The target is a bacterial SET domain-containing protein, with this sequence: MIHPKTEVRFVNASIGYGVFATADIPRGTIVYVKDQLEIELSEKDFNELDDDHKTIADKFSYIDEKGIRILSWDHAKFVNHKCDCNTISTGYGFEIALRDIHEGEEICDDYGLFNLEEIIPLECNCPNCRKALRPDDLERYHEVWDVKIISALNKVTAVHQPLMKYMEGETKKNYGHISAARNPIPQFWPCNTNESRYRQST

The starting design, an 81-residue minibinder, has this sequence: MSSSRERFGWDEYFPEDGPLLMIIDFLWIINDLYERPEATVEDLRALEEEILRRFGDRLSPDLLEIVRNAFANVIERKRAQ

In silico complex, binder last:
Amino acid sequence: MIHPKTEVRFVNASIGYGVFATADIPRGTIVYVKDQLEIELSEKDFNELDDDHKTIADKFSYIDEKGIRILSWDHAKFVNHKCDCNTISTGYGFEIALRDIHEGEEICDDYGLFNLEEIIPLECNCPNCRKALRPDDLERYHEVWDVKIISALNKVTAVHQPLMKYMEGETKKNYGHISAARNPIPQFWPCNTNESRYRQST
Amino acid sequence: MSSSRERFGWDEYFPEDGPLLMIIDFLWIINDLYERPEATVEDLRALEEEILRRFGDRLSPDLLEIVRNAFANVIERKRAQ
Repeated sequence: MIHPKTEVRFVNASIGYGVFATADIPRGTIVYVKDQLEIELSEKDFNELDDDHKTIADKFSYIDEKGIRILSWDHAKFVNHKCDCNTISTGYGFEIALRDIHEGEEICDDYGLFNLEEIIPLECNCPNCRKALRPDDLERYHEVWDVKIISALNKVTAVHQPLMKYMEGETKKNYGHISAARNPIPQFWPCNTNESRYRQST
Repeated sequence: MSSSRERFGWDEYFPEDGPLLMIIDFLWIINDLYERPEATVEDLRALEEEILRRFGDRLSPDLLEIVRNAFANVIERKRAQ
């Protein structure tokens, strides 16, 4: 579920569609939550799709910490990549605004946090473009991302949070998914600054 | 008179896992209490005292600062209502 002050707009023929802020979204705002309505596709579910649905799922899904393809039920799936992203995945089933996002600004993530299976050459025209997305991007960049995410977390309770209620006590819902399946795909809080938090759940 | 803990039942949501999951759960619990119209600044301070007493030694300085700032933020916002 993506933030309600966002909408899909056409960017250009090369990129297609993107997601844009319809009001100012301050740093620390939760902009996306993996909620109950997200479509979950196991490897078996994906392999049983027809070719047209496989193409859609390949384009619009990400892979979560358990190796499950998540296809967003809303327009969250249209969020584009930038290495100089203004939002980022925390690895806990939500994404946070790393800086103030002004009305009319495009909302962009870093796809390196989506558990990619192959190297994807990609240029995003940002100053620090790394020229490719890699399966090991989390290991490469977690220290830079951790600093930004921790800074944004200090603002979470200072700003209006329309999506917070969908994150509900994770110990029973989203946390159960993470705890039960700690091994399939690396997951960083903002990149394990001094502990393997997923390994300490016992 | 019943305590804030008994009125709001927040301890049902306290985390059982490592420090990182603690922060996510605490931010959710703090925001949930703040959004309840009947919750007061005293209720928010009682929650802060319990979290820091029970979990404060298990959190790094950076994580403790996130928790303290979270309470400072919601207390300021509650007083402005």

The site is a largely helical stretch of the target, from Ile150 to Thr171, together with the aromatic rings of Tyr92 and Phe94. The binder's second helix sets Ile24, Leu27, Trp28 and Asn31 against a mostly nonpolar surface that includes those rings, Val156, Met164 and Met167. Its fourth helix meets target Leu153, Asn154, Thr157 and Ala158 through a mixture of packing and hydrogen bonds.

Each trial makes one mutation in the template, meaning the best design so far, and ranks the variant against it. All structures, and all effects on binding, are computed rather than measured.

The first trial puts glutamine in place of Ile66, a fourth-helix residue that rests against target Leu153. With this mutation, the binder is predicted to hold the target far less firmly. No reliable bound arrangement emerges, so there are no new contacts to inspect. A polar amide is probably a poor substitute for a hydrocarbon facing leucine.

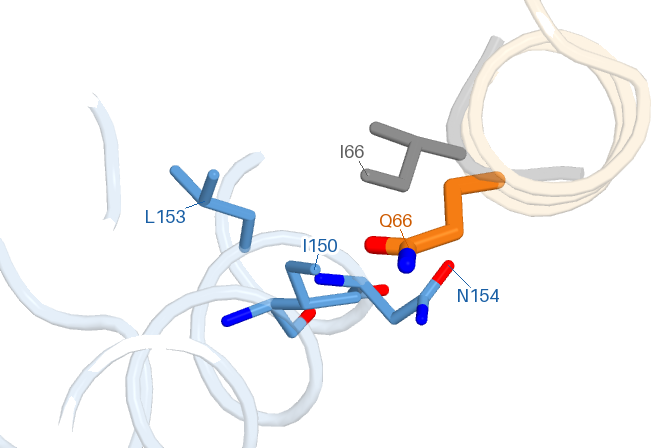
Glutamine in place of Ile66, overlaid on the template's pose near target Ile150, Leu153 and Asn154, with the old side chain gray, the new one orange and target residues blue. In every panel, a dashed line is a polar contact in that particular model; the discussion ignores those that don't recur across predictions.

Next comes aspartate in place of Glu12, a binder loop residue that only grazes target Lys172. The variant behaves in the prediction as about equivalent to the template. The binder shifts, and Asp12 brushes target Tyr175 instead. Shortening an acid at the fringe of the interface seems to matter little, and the template stays.

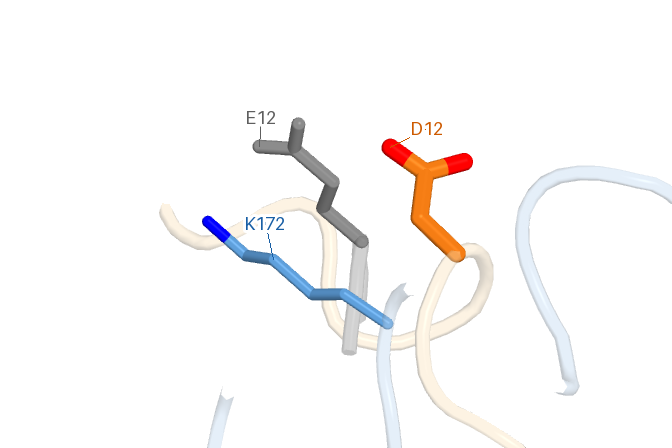
Aspartate in place of Glu12, with target Lys172.

The third trial puts phenylalanine in place of Trp28, which lies against target Met164, Met167, Glu168 and Gly169 and hydrogen-bonds to the backbone of Met164. As long as this mutation is included, the binder is expected to underperform the template. Phe28 makes no lasting contact, although the binder moves and its Ile24 reaches target Leu153. The smaller ring probably cannot span the same surface, and it lacks tryptophan's hydrogen-bonding NH.

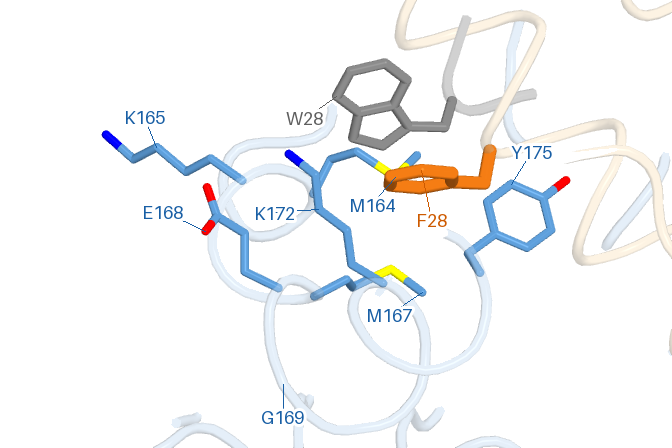
Phenylalanine in place of Trp28, with target residues including Met164, Met167, Glu168 and Gly169.

One turn along the helix, aspartate goes in place of Asn31, which leans on target Met164. This mutation is a large predicted loss for binding, and the binder can no longer be placed with confidence. The two side chains are nearly the same shape, so the likely cause is charge: a carboxylate is costly to withdraw from water, and methionine offers little in return.

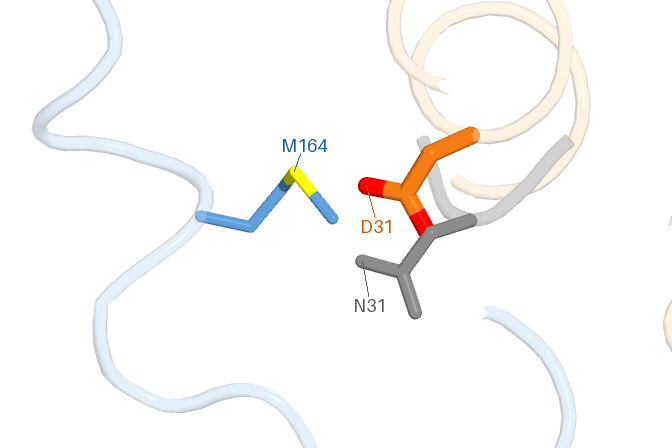
Aspartate in place of Asn31, with target Met164.

The fifth trial puts serine in place of Ala70, which touches target Thr157 and hydrogen-bonds to it through the binder's backbone. With serine, the binder is predicted to hold the target more firmly, and Ser70 joins the template. The pose shifts, but both interactions persist. A small hydroxyl may suit a threonine neighbour, though the contacts themselves do not explain the gain.

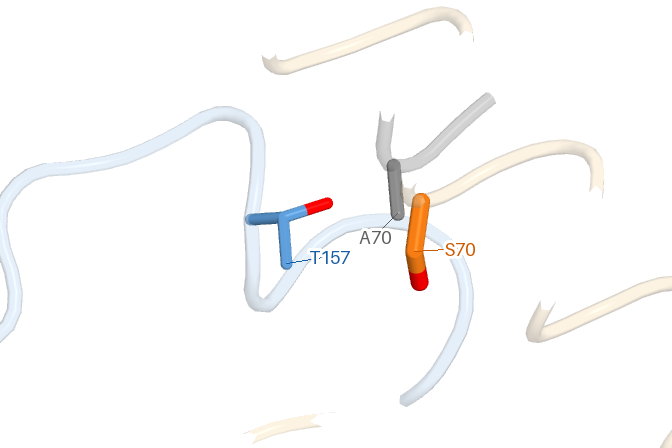
Serine in place of Ala70, with target Thr157.

Histidine then goes in place of Asn73, which hydrogen-bonds to target Thr157 and the backbone of Asn154 while packing against Thr157 and Ala158. The variant is modelled as a compromised binder. His73 keeps the Thr157 and Ala158 contacts but loses the bond to Asn154. In the shifted pose, binder Leu27 and Ser70 gain interactions, while Asp62 leaves target Ile150 and Arg77 leaves target Ala158. Asparagine's compact amide probably fits this spot better than a ring can.

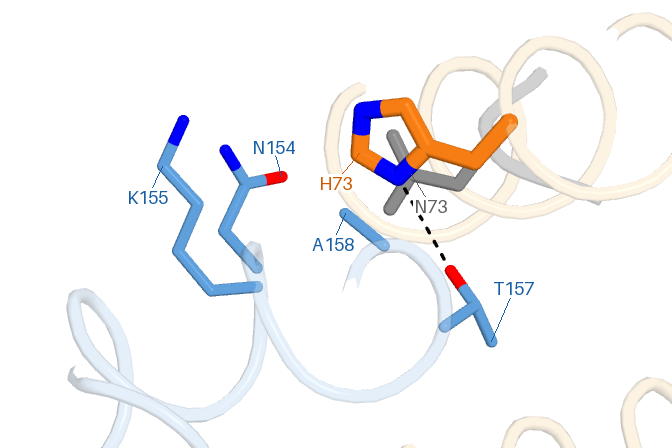
Histidine in place of Asn73, with target Asn154, Lys155, Thr157 and Ala158.

The seventh trial puts phenylalanine in place of Val74, another binder residue bearing on target Thr157. As long as phenylalanine is there, the binder is expected to fall far short of the template. No dependable pose is found. The fourth helix appears to lie close to the target here, which may leave no room for an aromatic ring.

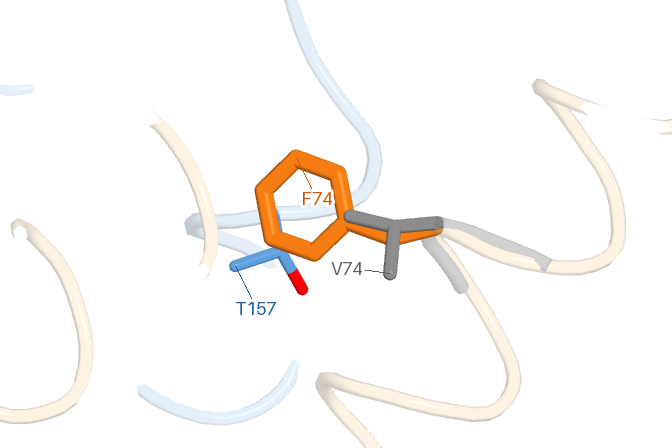
Phenylalanine in place of Val74, overlaid on the template's pose beside target Thr157.

Back on the second helix, lysine goes in place of Leu27, which sits against target Val156. The mutation is a large computed loss for binding. The binder adopts a different pose, in which Lys27 only skims target His177 and Asn183. Losing leucine's nonpolar fit probably undermines the original arrangement, and burying a charge there would add to the cost.

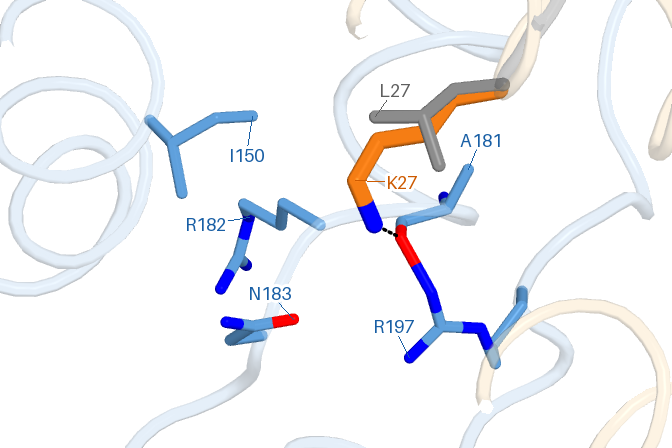
Lysine in place of Leu27, with the template overlaid on the variant's pose near target Ile150, Ala181, Arg182, Asn183 and Arg197.

The ninth trial puts proline in place of Ile24, which in the current template contacts target Tyr92, Phe94 and Met167. With proline, the binder is predicted to grip the target more firmly, so Pro24 is carried forward. The binder shifts, and proline keeps both aromatic contacts while giving up Met167. Proline usually disrupts helices but is tolerated near their beginnings, as here. It may stiffen the first turn while offering its ring to the aromatic pair.

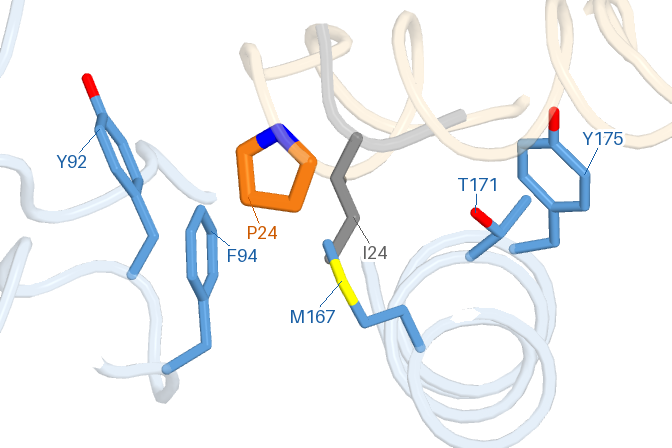
Proline in place of Ile24, with target residues including Tyr92, Phe94 and Met167.

In the preceding binder loop, serine goes in place of Pro19, which rests on target Asn174 and Tyr175. The variant behaves computationally as an improved binder and becomes the template. Ser19 has no persistent target contact, but the binder resettles: its Pro24 reaches target Met167 and Glu170, and its Asp25 hydrogen-bonds to the backbone of Glu170. A more flexible loop may let the neighbouring helix seat better.

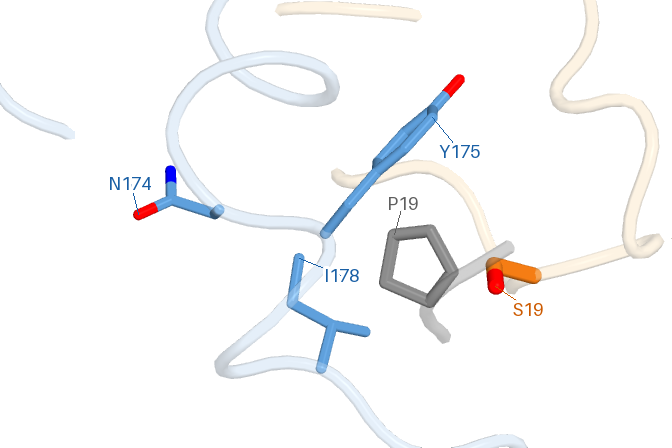
Serine in place of Pro19, with target Asn174, Tyr175 and Ile178.

The eleventh trial puts leucine in place of Pro15, a loop residue in glancing contact with target Thr171. With leucine included, the binder is expected to track the template closely, and the mutation is not kept. Leu15 does settle against target Lys172 and Tyr175, but packing at the rim may be too exposed to add much.

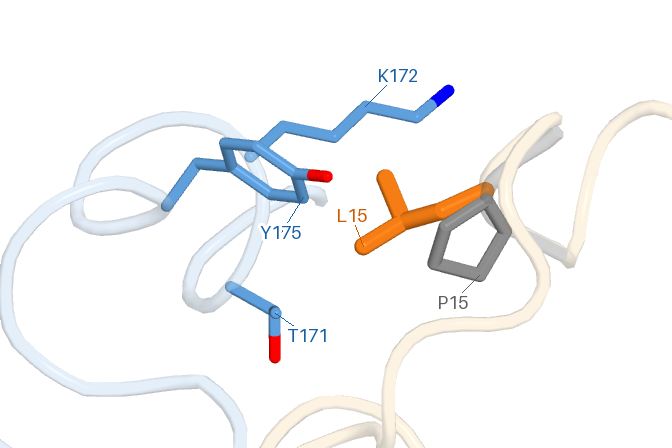
Leucine in place of Pro15, with target Thr171, Lys172 and Tyr175.

On the fourth helix, valine goes in place of Asp62, which touches target Ile150. The mutation is roughly binding-neutral in the prediction, so Asp62 stays. The pose shifts, and valine meets the same isoleucine. Since an acid and a hydrocarbon serve about equally, this position probably remains partly in water.

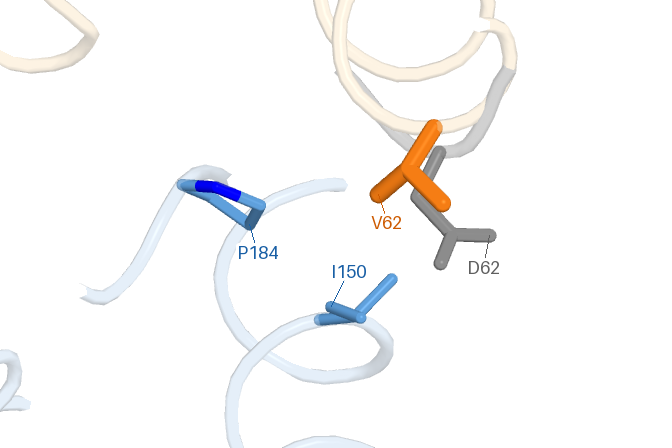
Valine in place of Asp62, with target Ile150 and Pro184.

The thirteenth trial puts histidine in place of Asn69, which both touches and hydrogen-bonds to target Asn154. With histidine, the modelled binder holds the target about as firmly, and the template is unchanged. His69 keeps the packing, while binder Glu65 takes up a hydrogen bond to Asn154. Elsewhere, binder Pro24 trades target Glu170 for Thr171, and binder Asp25 loses its bonds to their backbones. These gains and losses may roughly cancel.

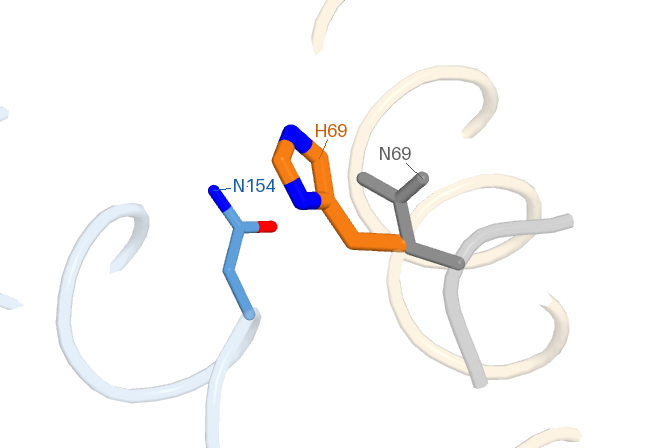
Histidine in place of Asn69, with target Asn154.

Leucine then goes in place of Phe26, a second-helix residue with no consistent target contact. The variant is predicted to behave much like the template and is set aside. Leu26 also fails to engage the target. Binder Met22 and Asp25 pick up contacts with target Glu170 and Gly169, respectively, but these apparently add little.

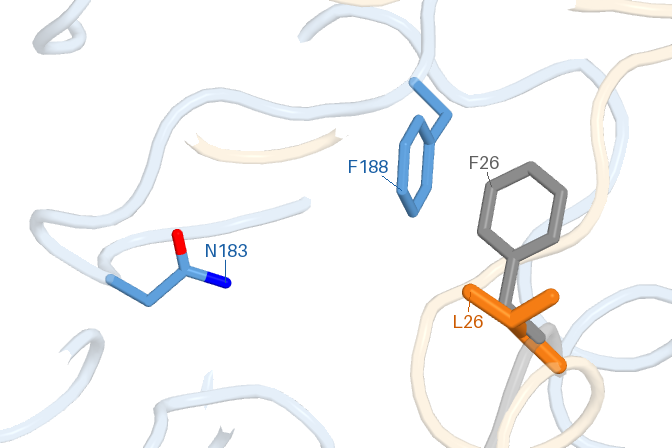
Leucine in place of Phe26, with target Asn183 and Phe188.

The fifteenth trial puts serine in place of Glu65, which just reaches target Asn154 from the fourth helix. As long as serine is included, predicted binding stays close to the template's, so Glu65 remains. Serine's contact is similarly faint, and the shifted binder loses the bond from its Asp25 to the backbone of target Glu170. Neither that bond nor the charge at position 65 seems essential.

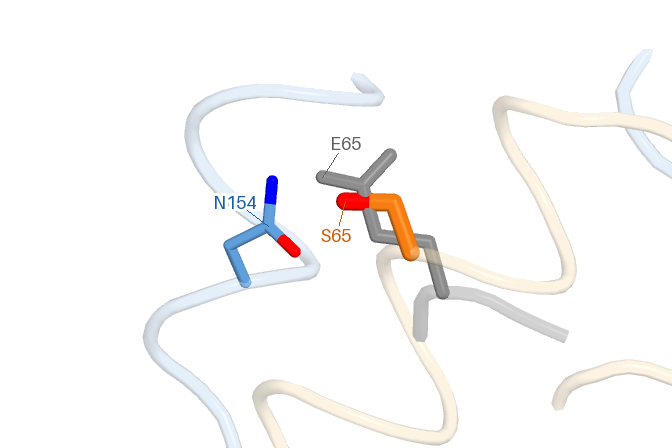
Serine in place of Glu65, with target Asn154.

Next, alanine goes in place of Leu27, the binder's partner for target Val156. This mutation is a large predicted loss for binding, with no trustworthy pose. Alanine is uncharged and favors helices, so charge alone cannot account for this position's sensitivity. Taken together, the alanine and lysine variants suggest that the site needs leucine's nonpolar bulk.

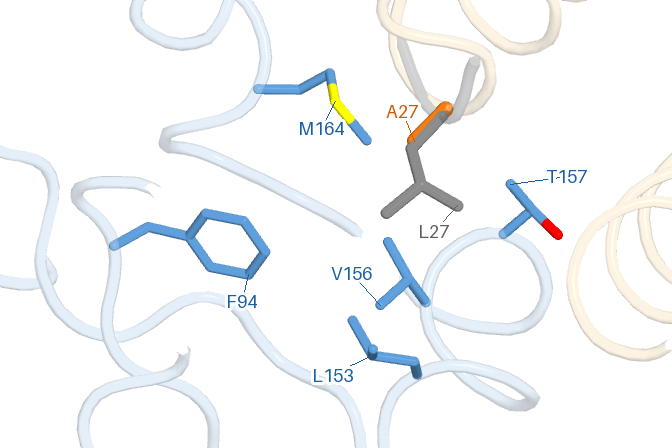
Alanine in place of Leu27, overlaid on the template's pose near target Phe94, Leu153, Val156, Thr157 and Met164.

The seventeenth trial puts leucine in place of Ile23, which meets target Tyr92 and Leu153 from the start of the second helix. With leucine, the binder is predicted to hold the target about as firmly, and Ile23 is retained. Both contacts survive, suggesting that this spot accepts either branching pattern in a hydrocarbon of this size.

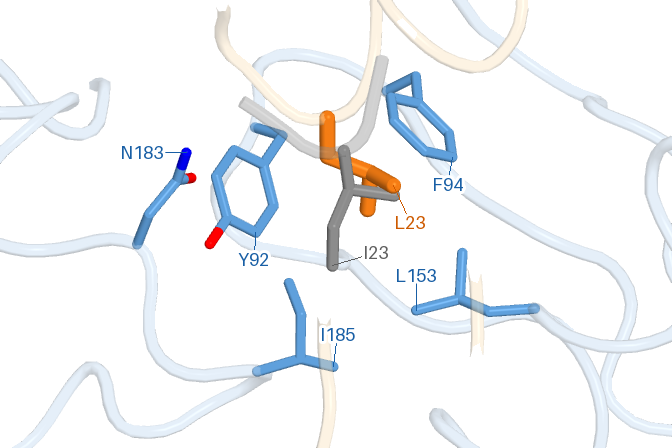
Leucine in place of Ile23, with target residues including Tyr92, Phe94 and Leu153.

Glutamate then goes in place of Asn73, the binder's hydrogen-bonding link to target Thr157 and the Asn154 backbone. The variant is modelled as a severely compromised binder. Glu73 still lies against target Thr157 and Ala158 but makes neither hydrogen bond, and binder Arg77 slips off Ala158 as the pose shifts. A carboxylate cannot donate hydrogen bonds as an amide does. This may explain why the loss exceeds that with histidine, which keeps the bond to Thr157.

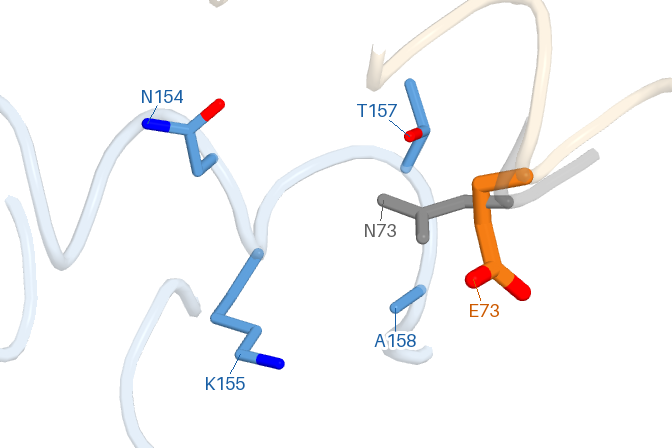
Glutamate in place of Asn73, with target Asn154, Lys155, Thr157 and Ala158.

The best design overall carries serine in place of Pro19, proline in place of Ile24 and serine in place of Ala70. It ranks far above the starting design in predicted binding, and its interface is modelled with confidence. Its sequence is: MSSSRERFGWDEYFPEDGSLLMIPDFLWIINDLYERPEATVEDLRALEEEILRRFGDRLSPDLLEIVRNSFANVIERKRAQ

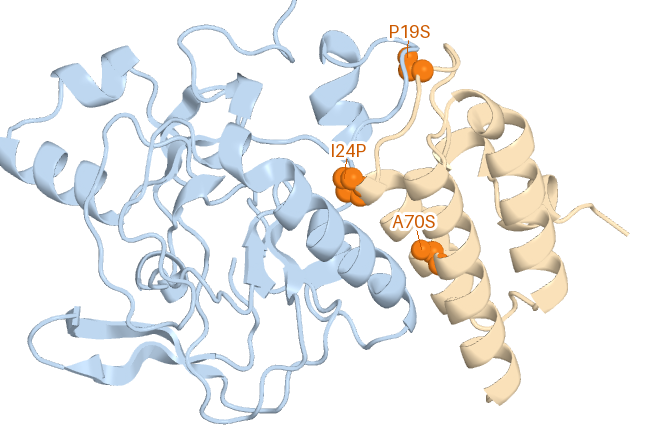
The whole final complex, with the target pale blue, the binder pale orange and the side chains that differ from the start as orange spheres.

The predictions favor a binder that covers the target's nonpolar surface with well-fitted side chains. That means leucine at position 27 against target Val156, tryptophan at 28 across target Met164 and Met167, and isoleucine at 66 against target Leu153, with neutral asparagine at 31 beside Met164. Near target Tyr92, they accept isoleucine or leucine at binder position 23 and prefer proline at 24, with serine at 19 in the loop before it. Around target Thr157, they favor compact residues on the binder: serine at 70, valine at 74 and a hydrogen-bonding asparagine at 73.

Binder positions 12, 15, 26, 62, 65 and 69 each tolerate the one substitution tried, without a clear predicted benefit. The changes to avoid, by these predictions, are a charge at 27, 31 or 73, a smaller side chain at 27 or 28, a polar one at 66, and a ring at 73 or 74.